Biochemist: The target is an M23 family metallopeptidase from Actinomycetota.

Its sequence is: MAVRTIVTTVVCGTAVALTAPPAAPPGGPYVSPLARVDVVAEFDPPARPWQPGHRGVDLAANPGDVVRAPAEGVVTFAGRVVDRGVVTIDHGDIRTTYEPVDPAVTTGDTLTAGATIGRIGEGAHCSQRCLHWGALLDSDYIDPLALLVRYAPVLKPPFEP

The starting minibinder is: QSVDEIVDEIFSGNYSPEILLIFADILGAPPNDFEEFKRILYSKGPNAKEEAKKVFRKILKKSLSQ

Structural biologist: Every structure and binding effect here is computed, not measured.

Biochemist: The first step swaps I6F and F34Y in the binder. I6 grazes target V82, and F34 rests against target R55 and Y141. How does predicted affinity compare with the starting design?

Structural biologist: It falls far short. F6 reaches target V81 and Y34 keeps the same partners, but binder I19 shifts from target T88 to T76, and binder A29 loses its backbone hydrogen bond to R55. Either swap could be responsible.

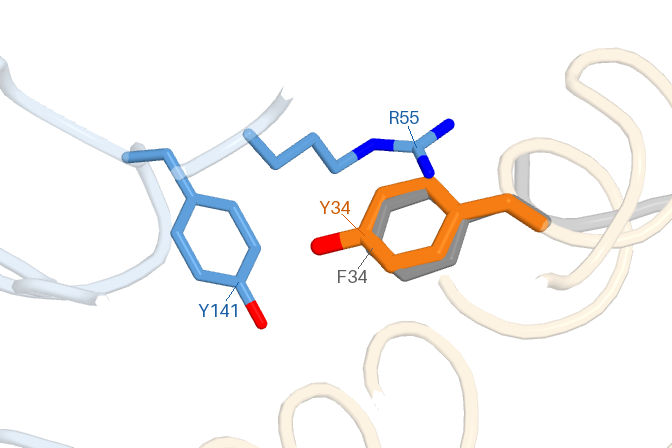
F34Y beside target R55 and Y141, with the old side chain gray, the new one orange and target residues blue. These views use one predicted model apiece and draw its polar contacts as dashes; the discussion ignores those that don't recur across predictions.

Biochemist: Binder F23, in helix 2, lies against target F77 and V81. Is F23I predicted to bind more strongly or more weakly?

Structural biologist: Much more weakly. Isoleucine touches both partners, though binder I19 loses target T88. A smaller, branched side chain probably covers this nonpolar patch less well than a flat ring.

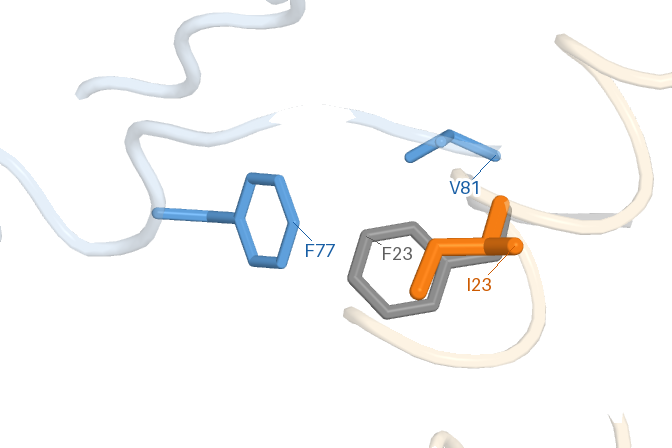
F23I with target F77 and V81.

Biochemist: Which direction does modelled binding move with F23Y and F34Y, adding hydroxyls to the rings that meet target F77 and V81, and R55 and Y141?

Structural biologist: Sharply downward, with no reliable placement of the binder. Burying a hydroxyl at 23 could be costly, but F34Y is also present, so the blame cannot be assigned.

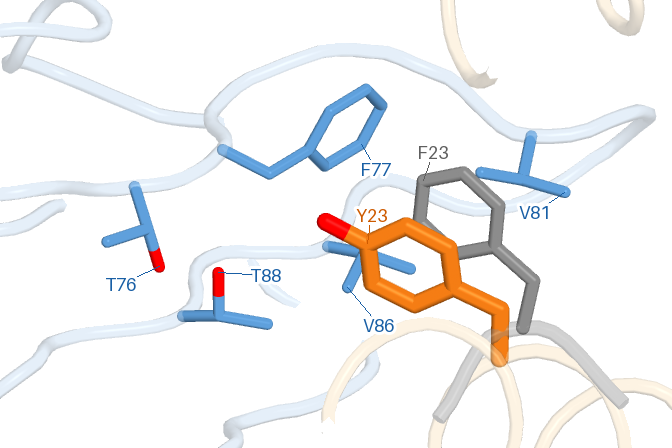
F23Y among target T76, F77, V81, V86 and T88.

Biochemist: Binder D25 forms a salt bridge with target R55 and touches Y141, while binder P31 meets target Q51. Where do D25Q and P31V push predicted binding?

Structural biologist: Nowhere much, so neither is kept. Q25 gives up the salt bridge but stays against R55 and Y141 and hydrogen-bonds to target H132. V31 touches target P49 and makes backbone hydrogen bonds with P49 and Q51. These gains may offset the lost charge pair.

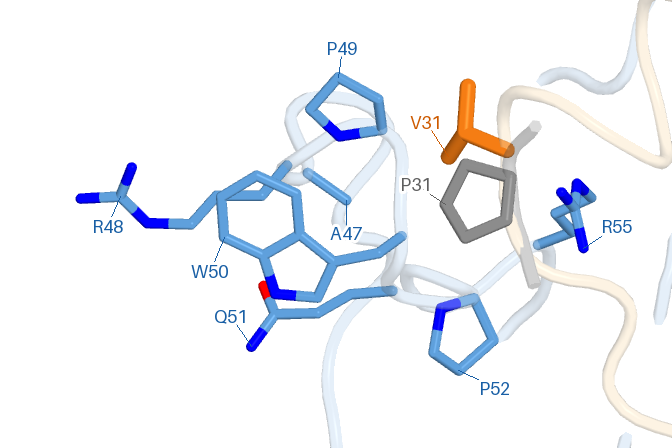
P31V beside the target loop from A47 to P52, and R55.

Biochemist: Binder A29, in a loop, hydrogen-bonds through its backbone to target R55. How does A29V compare in predicted affinity?

Structural biologist: It falls short. The hydrogen bond survives, and binder I6 gains contact with target V82, so the contacts don't explain the drop. Valine's branching may strain the loop.

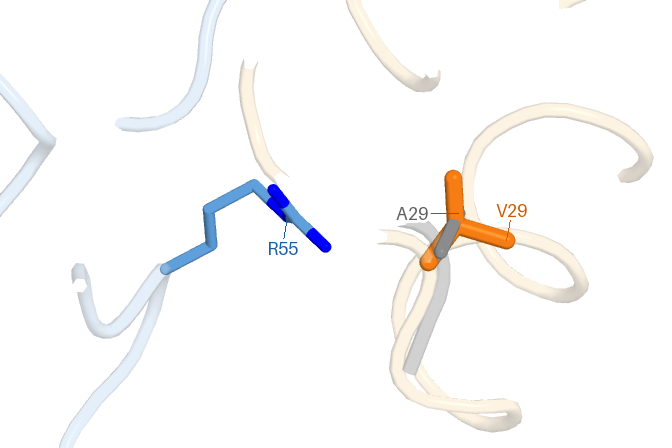
A29V next to target R55.

Biochemist: Binder I26 nestles among target R84, V86, T97 and E99, with a backbone hydrogen bond to R84. Is I26Q stronger or weaker in the model?

Structural biologist: Far weaker, and its position on the target becomes uncertain. Despite the charged neighbours, this site seems to want a compact nonpolar side chain, which can lie against V86 and the carbon portions of the others.

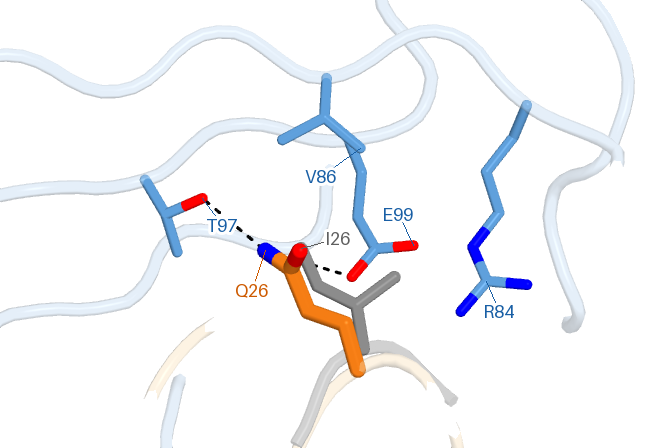
I26Q with target R84, V86, T97 and E99.

Biochemist: Which way does computed binding move with I6N and I26E? I6 only brushes target V82, while I26 occupies that same site.

Structural biologist: Steeply downward, with no dependable bound arrangement. Glutamate might pair with target R84, but it would be partly buried near E99. That fits the I26Q result, although I6N could contribute.

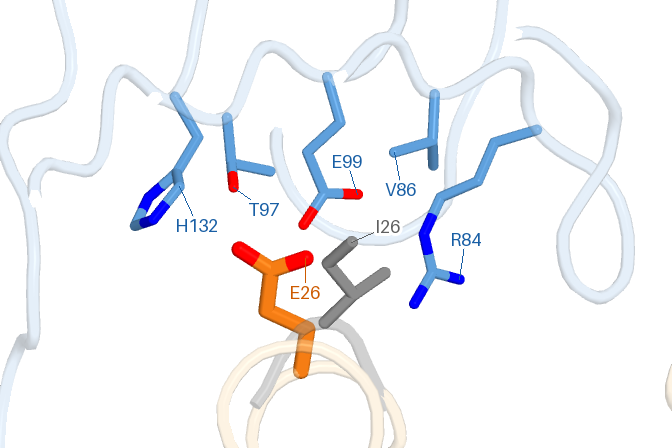
I26E with target R84, V86, T97, E99 and H132.

Biochemist: Binder L27, at the end of helix 2, contacts target V82. In which direction does L27P push predicted binding?

Structural biologist: Far downward, and the model cannot settle on a complex. Proline lacks leucine's reach and the backbone NH a helix needs, so it may distort the turn carrying binder I26.

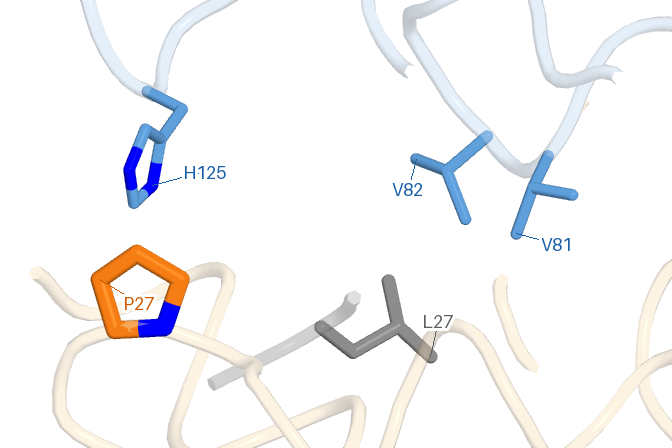
L27P laid onto the earlier design's pose, near target V81, V82 and H125.

Biochemist: D25L replaces the binder aspartate that pairs with target R55 and touches Y141. How does its expected affinity compare?

Structural biologist: It falls far short, with no trustworthy docking. Glutamine was tolerated here alongside P31V, so hydrogen bonding may matter more than the charge itself. Leucine offers neither.

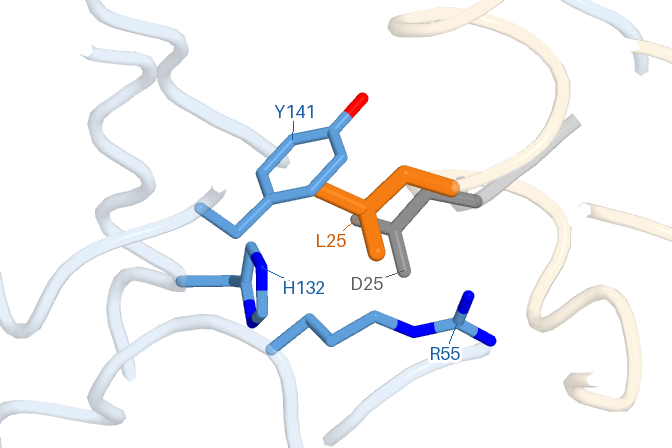
D25L with target R55, H132 and Y141.

Biochemist: Is I26Y, at the binder position surrounded by target R84, V86, T97 and E99, predicted to be stronger or weaker?

Structural biologist: Much weaker, again without a convincing placement. Tyrosine is probably too bulky. With the glutamine and glutamate results, this suggests a site selective for both shape and nonpolar character.

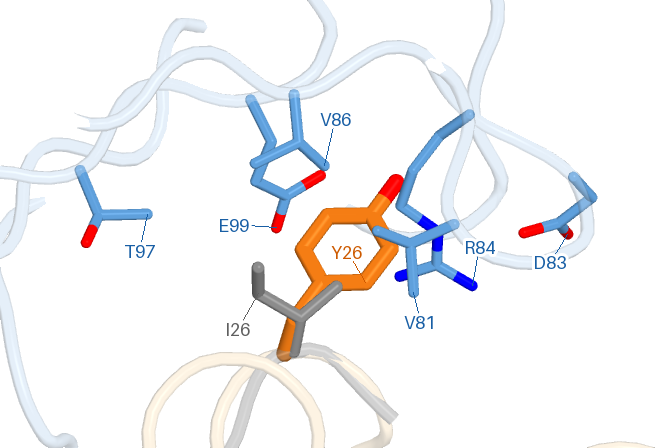
I26Y laid onto the earlier design's pose, near target V81, D83, R84, V86, T97 and E99.

Biochemist: Which direction does modelled binding move with D25L and L27W, changing the binder's partners for target R55 and Y141, and for V82?

Structural biologist: Far downward, and the complex is unresolved. D25L does that by itself, so we learn only that tryptophan at 27 fails to rescue it.

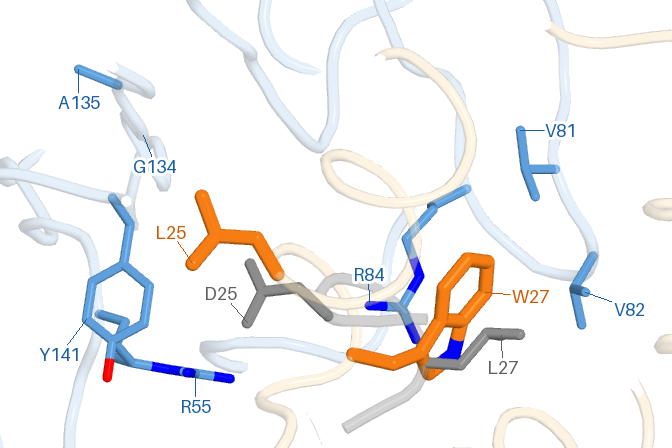
D25L and L27W with nearby target residues, including R55, V81, V82, R84 and Y141.

Biochemist: Binder P30, in the loop after helix 2, has no consistent target contact. Where does P30L push predicted binding?

Structural biologist: Upward, making this the best design so far, and the swap is carried forward. L30 reaches target P52, binder I19 picks up T76, and binder D25 gains a hydrogen bond to Y141. Leucine's longer nonpolar side chain probably lets an idle position grip the target loop.

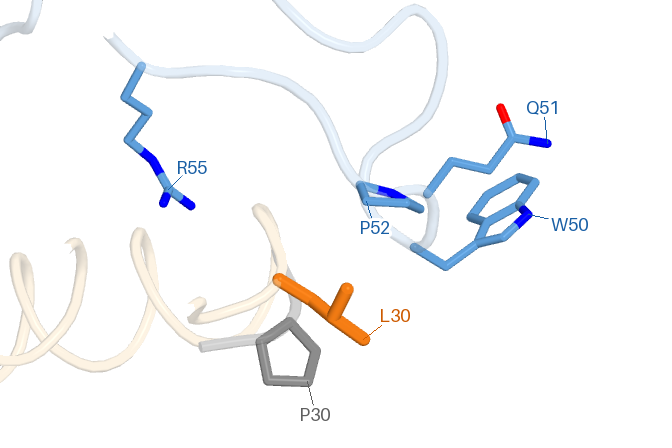
P30L with target W50, Q51, P52 and R55.

Biochemist: In that design, binder P31 sits against target P46, P49 and Q51. How does P31L compare with the best design so far in predicted affinity?

Structural biologist: It falls far short. The binder shifts, leaving L31 without a steady partner. Binder L30 now meets target R84, while binder I19, I22 and A29 lose contacts. Proline's rigidity may help set the start of helix 3 in this sequence.

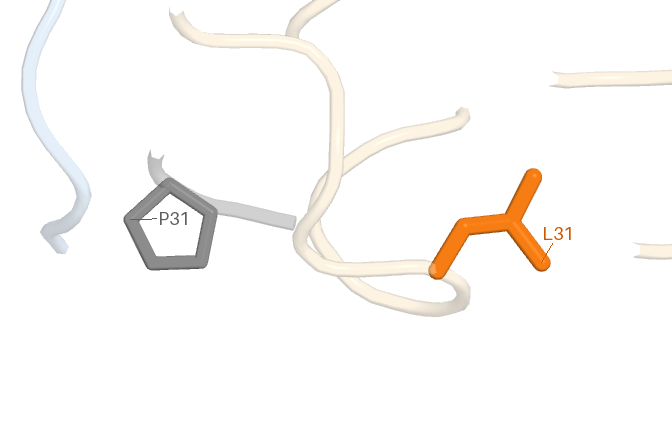
P31L with the old binder laid onto the new pose, and no target residue close enough to draw.

Biochemist: Binder K38 forms a salt bridge with target D140 and hydrogen-bonds to the backbone of S139. Is K38Q stronger or weaker in the model?

Structural biologist: Far weaker. Q38 makes no lasting contact, and binder Y42 loses S139 too. The shorter, neutral glutamine presumably cannot replace lysine's attraction to the aspartate.

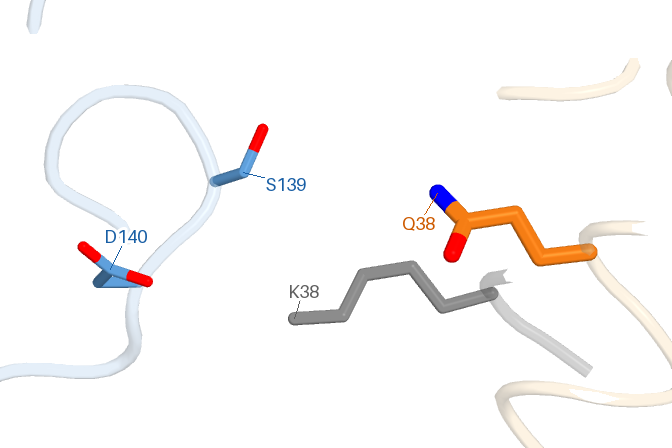
K38Q with target S139 and D140.

Biochemist: Binder I19 leans on target T76. Which way does predicted binding move with I19T?

Structural biologist: It stays about flat, and the swap is not kept. T19 only skims target T76 and F77, while binder E18 gains L136 and binder L21 gains S139. Small adjustments along the helix may compensate.

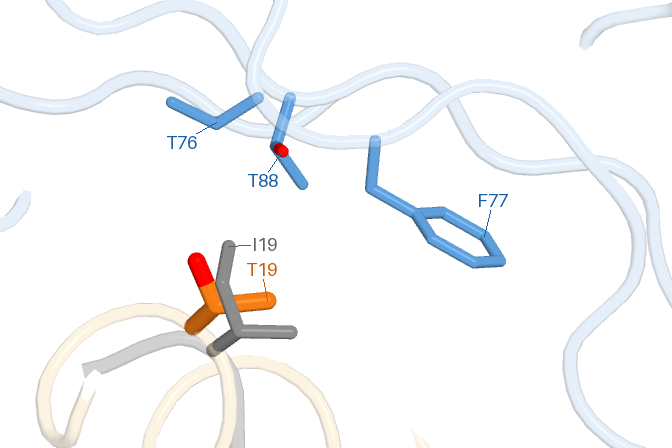
I19T with target T76, F77 and T88.

Biochemist: Binder L21 hardly reaches target S139 and Y141. In which direction does L21Y push computed binding?

Structural biologist: It stays roughly put, so leucine remains. Y21 settles against target L136 and S139, but binder I26 loses E99 and binder Y42 loses S139. The ring seems to trade some contacts for others.

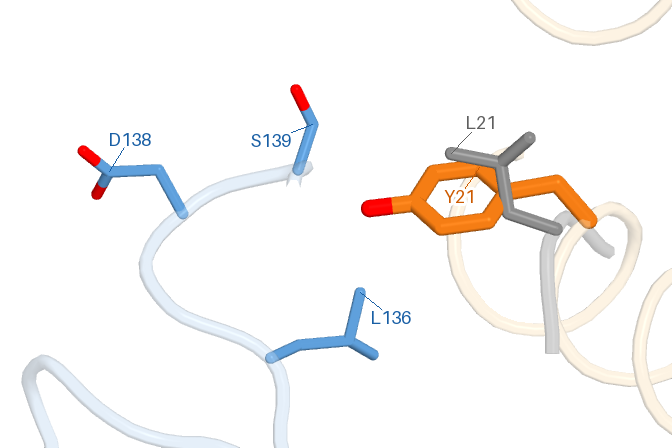
L21Y with target L136, D138 and S139.

Biochemist: This step pairs G13Q with P31L. Binder G13, in helix 1, has no regular target partner, and P31 meets target P46, P49 and Q51. How does predicted affinity compare?

Structural biologist: It outperforms the best design so far, and both swaps are carried forward. L31 now lies against target P46, R48 and P49, with a backbone hydrogen bond to Q51. Binder A29 loses its hydrogen bond to R55, K38 loses its own to S139, and Y42 also leaves S139.

Q13 makes no steady contact, so the contacts don't explain why it reverses the result of P31L alone. Glutamine favors helices more than glycine and might steady the fold, but G13Q is never tried by itself.

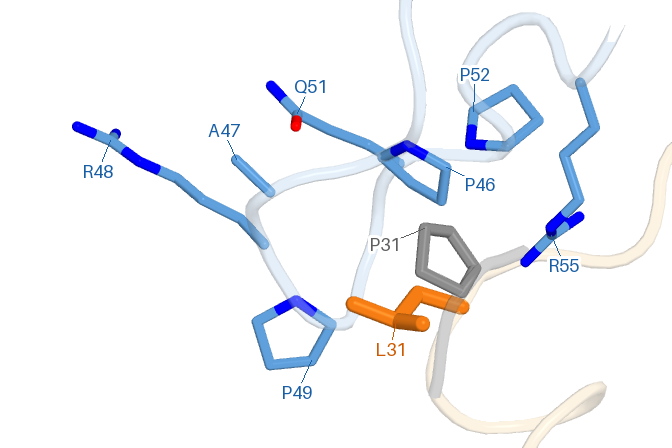
P31L beside target P46, A47, R48, P49, Q51, P52 and R55.

Biochemist: Binder I22 touches target T88, T97 and L136, and binder L30 now touches W50, Q51 and P52. Is the variant with I22L and L30A predicted to be stronger or weaker?

Structural biologist: Weaker. L22 retains only T88 and A30 only W50, although binder A29 regains its bond to R55. Both positions lose packing, so either or both may account for the decline.

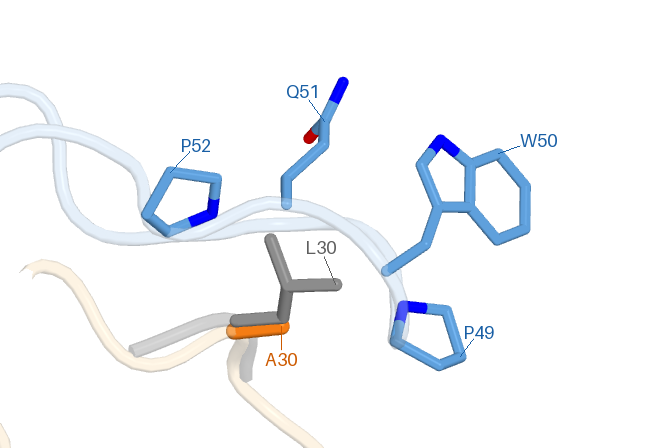
L30A with target P49, W50, Q51 and P52.

Biochemist: Binder S63, in helix 4, just grazes target R84. Which direction does modelled binding move with S63Y?

Structural biologist: It stays about level, so serine remains. Y63 rests on target D83 and hydrogen-bonds to D83 and R84, and binder A29 and K38 recover their hydrogen bonds. Bonds at the interface's edge may do little more than replace bonds to water.

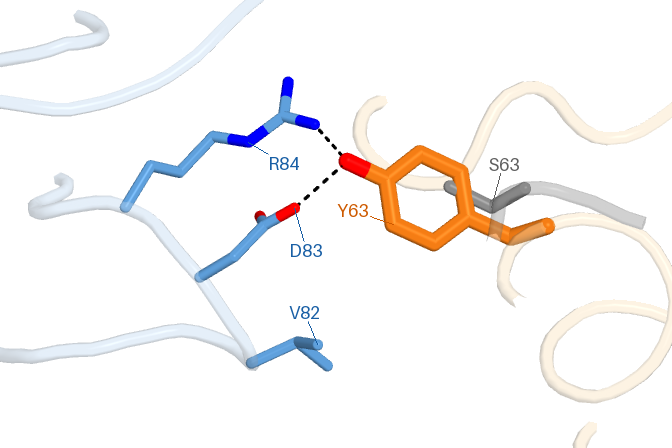
S63Y with target V82, D83 and R84.

Biochemist: Which design comes out best overall?

Structural biologist: The one carrying G13Q, P30L and P31L. It is predicted to bind far better than the start, with a confidently modelled interface.

Its sequence is: QSVDEIVDEIFSQNYSPEILLIFADILGALLNDFEEFKRILYSKGPNAKEEAKKVFRKILKKSLSQ

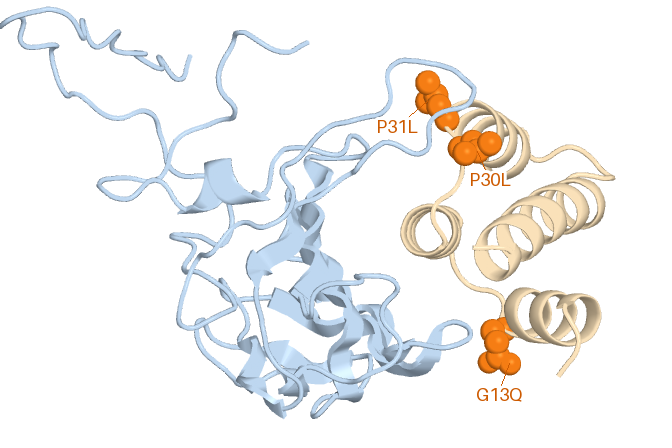
The final complex, with the target pale blue, the binder pale orange and side chains that differ from the start as orange spheres.

Biochemist: What does this target want from a binder?

Structural biologist: The predictions favor a helix presenting closely fitted nonpolar side chains: phenylalanine at binder 23 against target F77 and V81, isoleucine at 26 by V86, and leucine at 27 on V82. Isoleucine at 22 and phenylalanine at 34 also carry contacts, though neither is changed alone.

They favor a polar partner for target R55 and Y141 at binder 25, and alanine over valine at 29. Leucine at 30 engages the target loop around W50 and P52. Leucine at 31 extends that coverage, but is favored only alongside Q13. Lysine at 38 matters when paired with target D140, although that contact is not a steady feature of the final model.

They disfavor polar or bulky residues at 26, isoleucine at 23, leucine at 25 and proline at 27. Binder positions 19, 21 and 63 look more forgiving, but the extra contacts from tyrosine at 21 or 63 bring no clear predicted gain.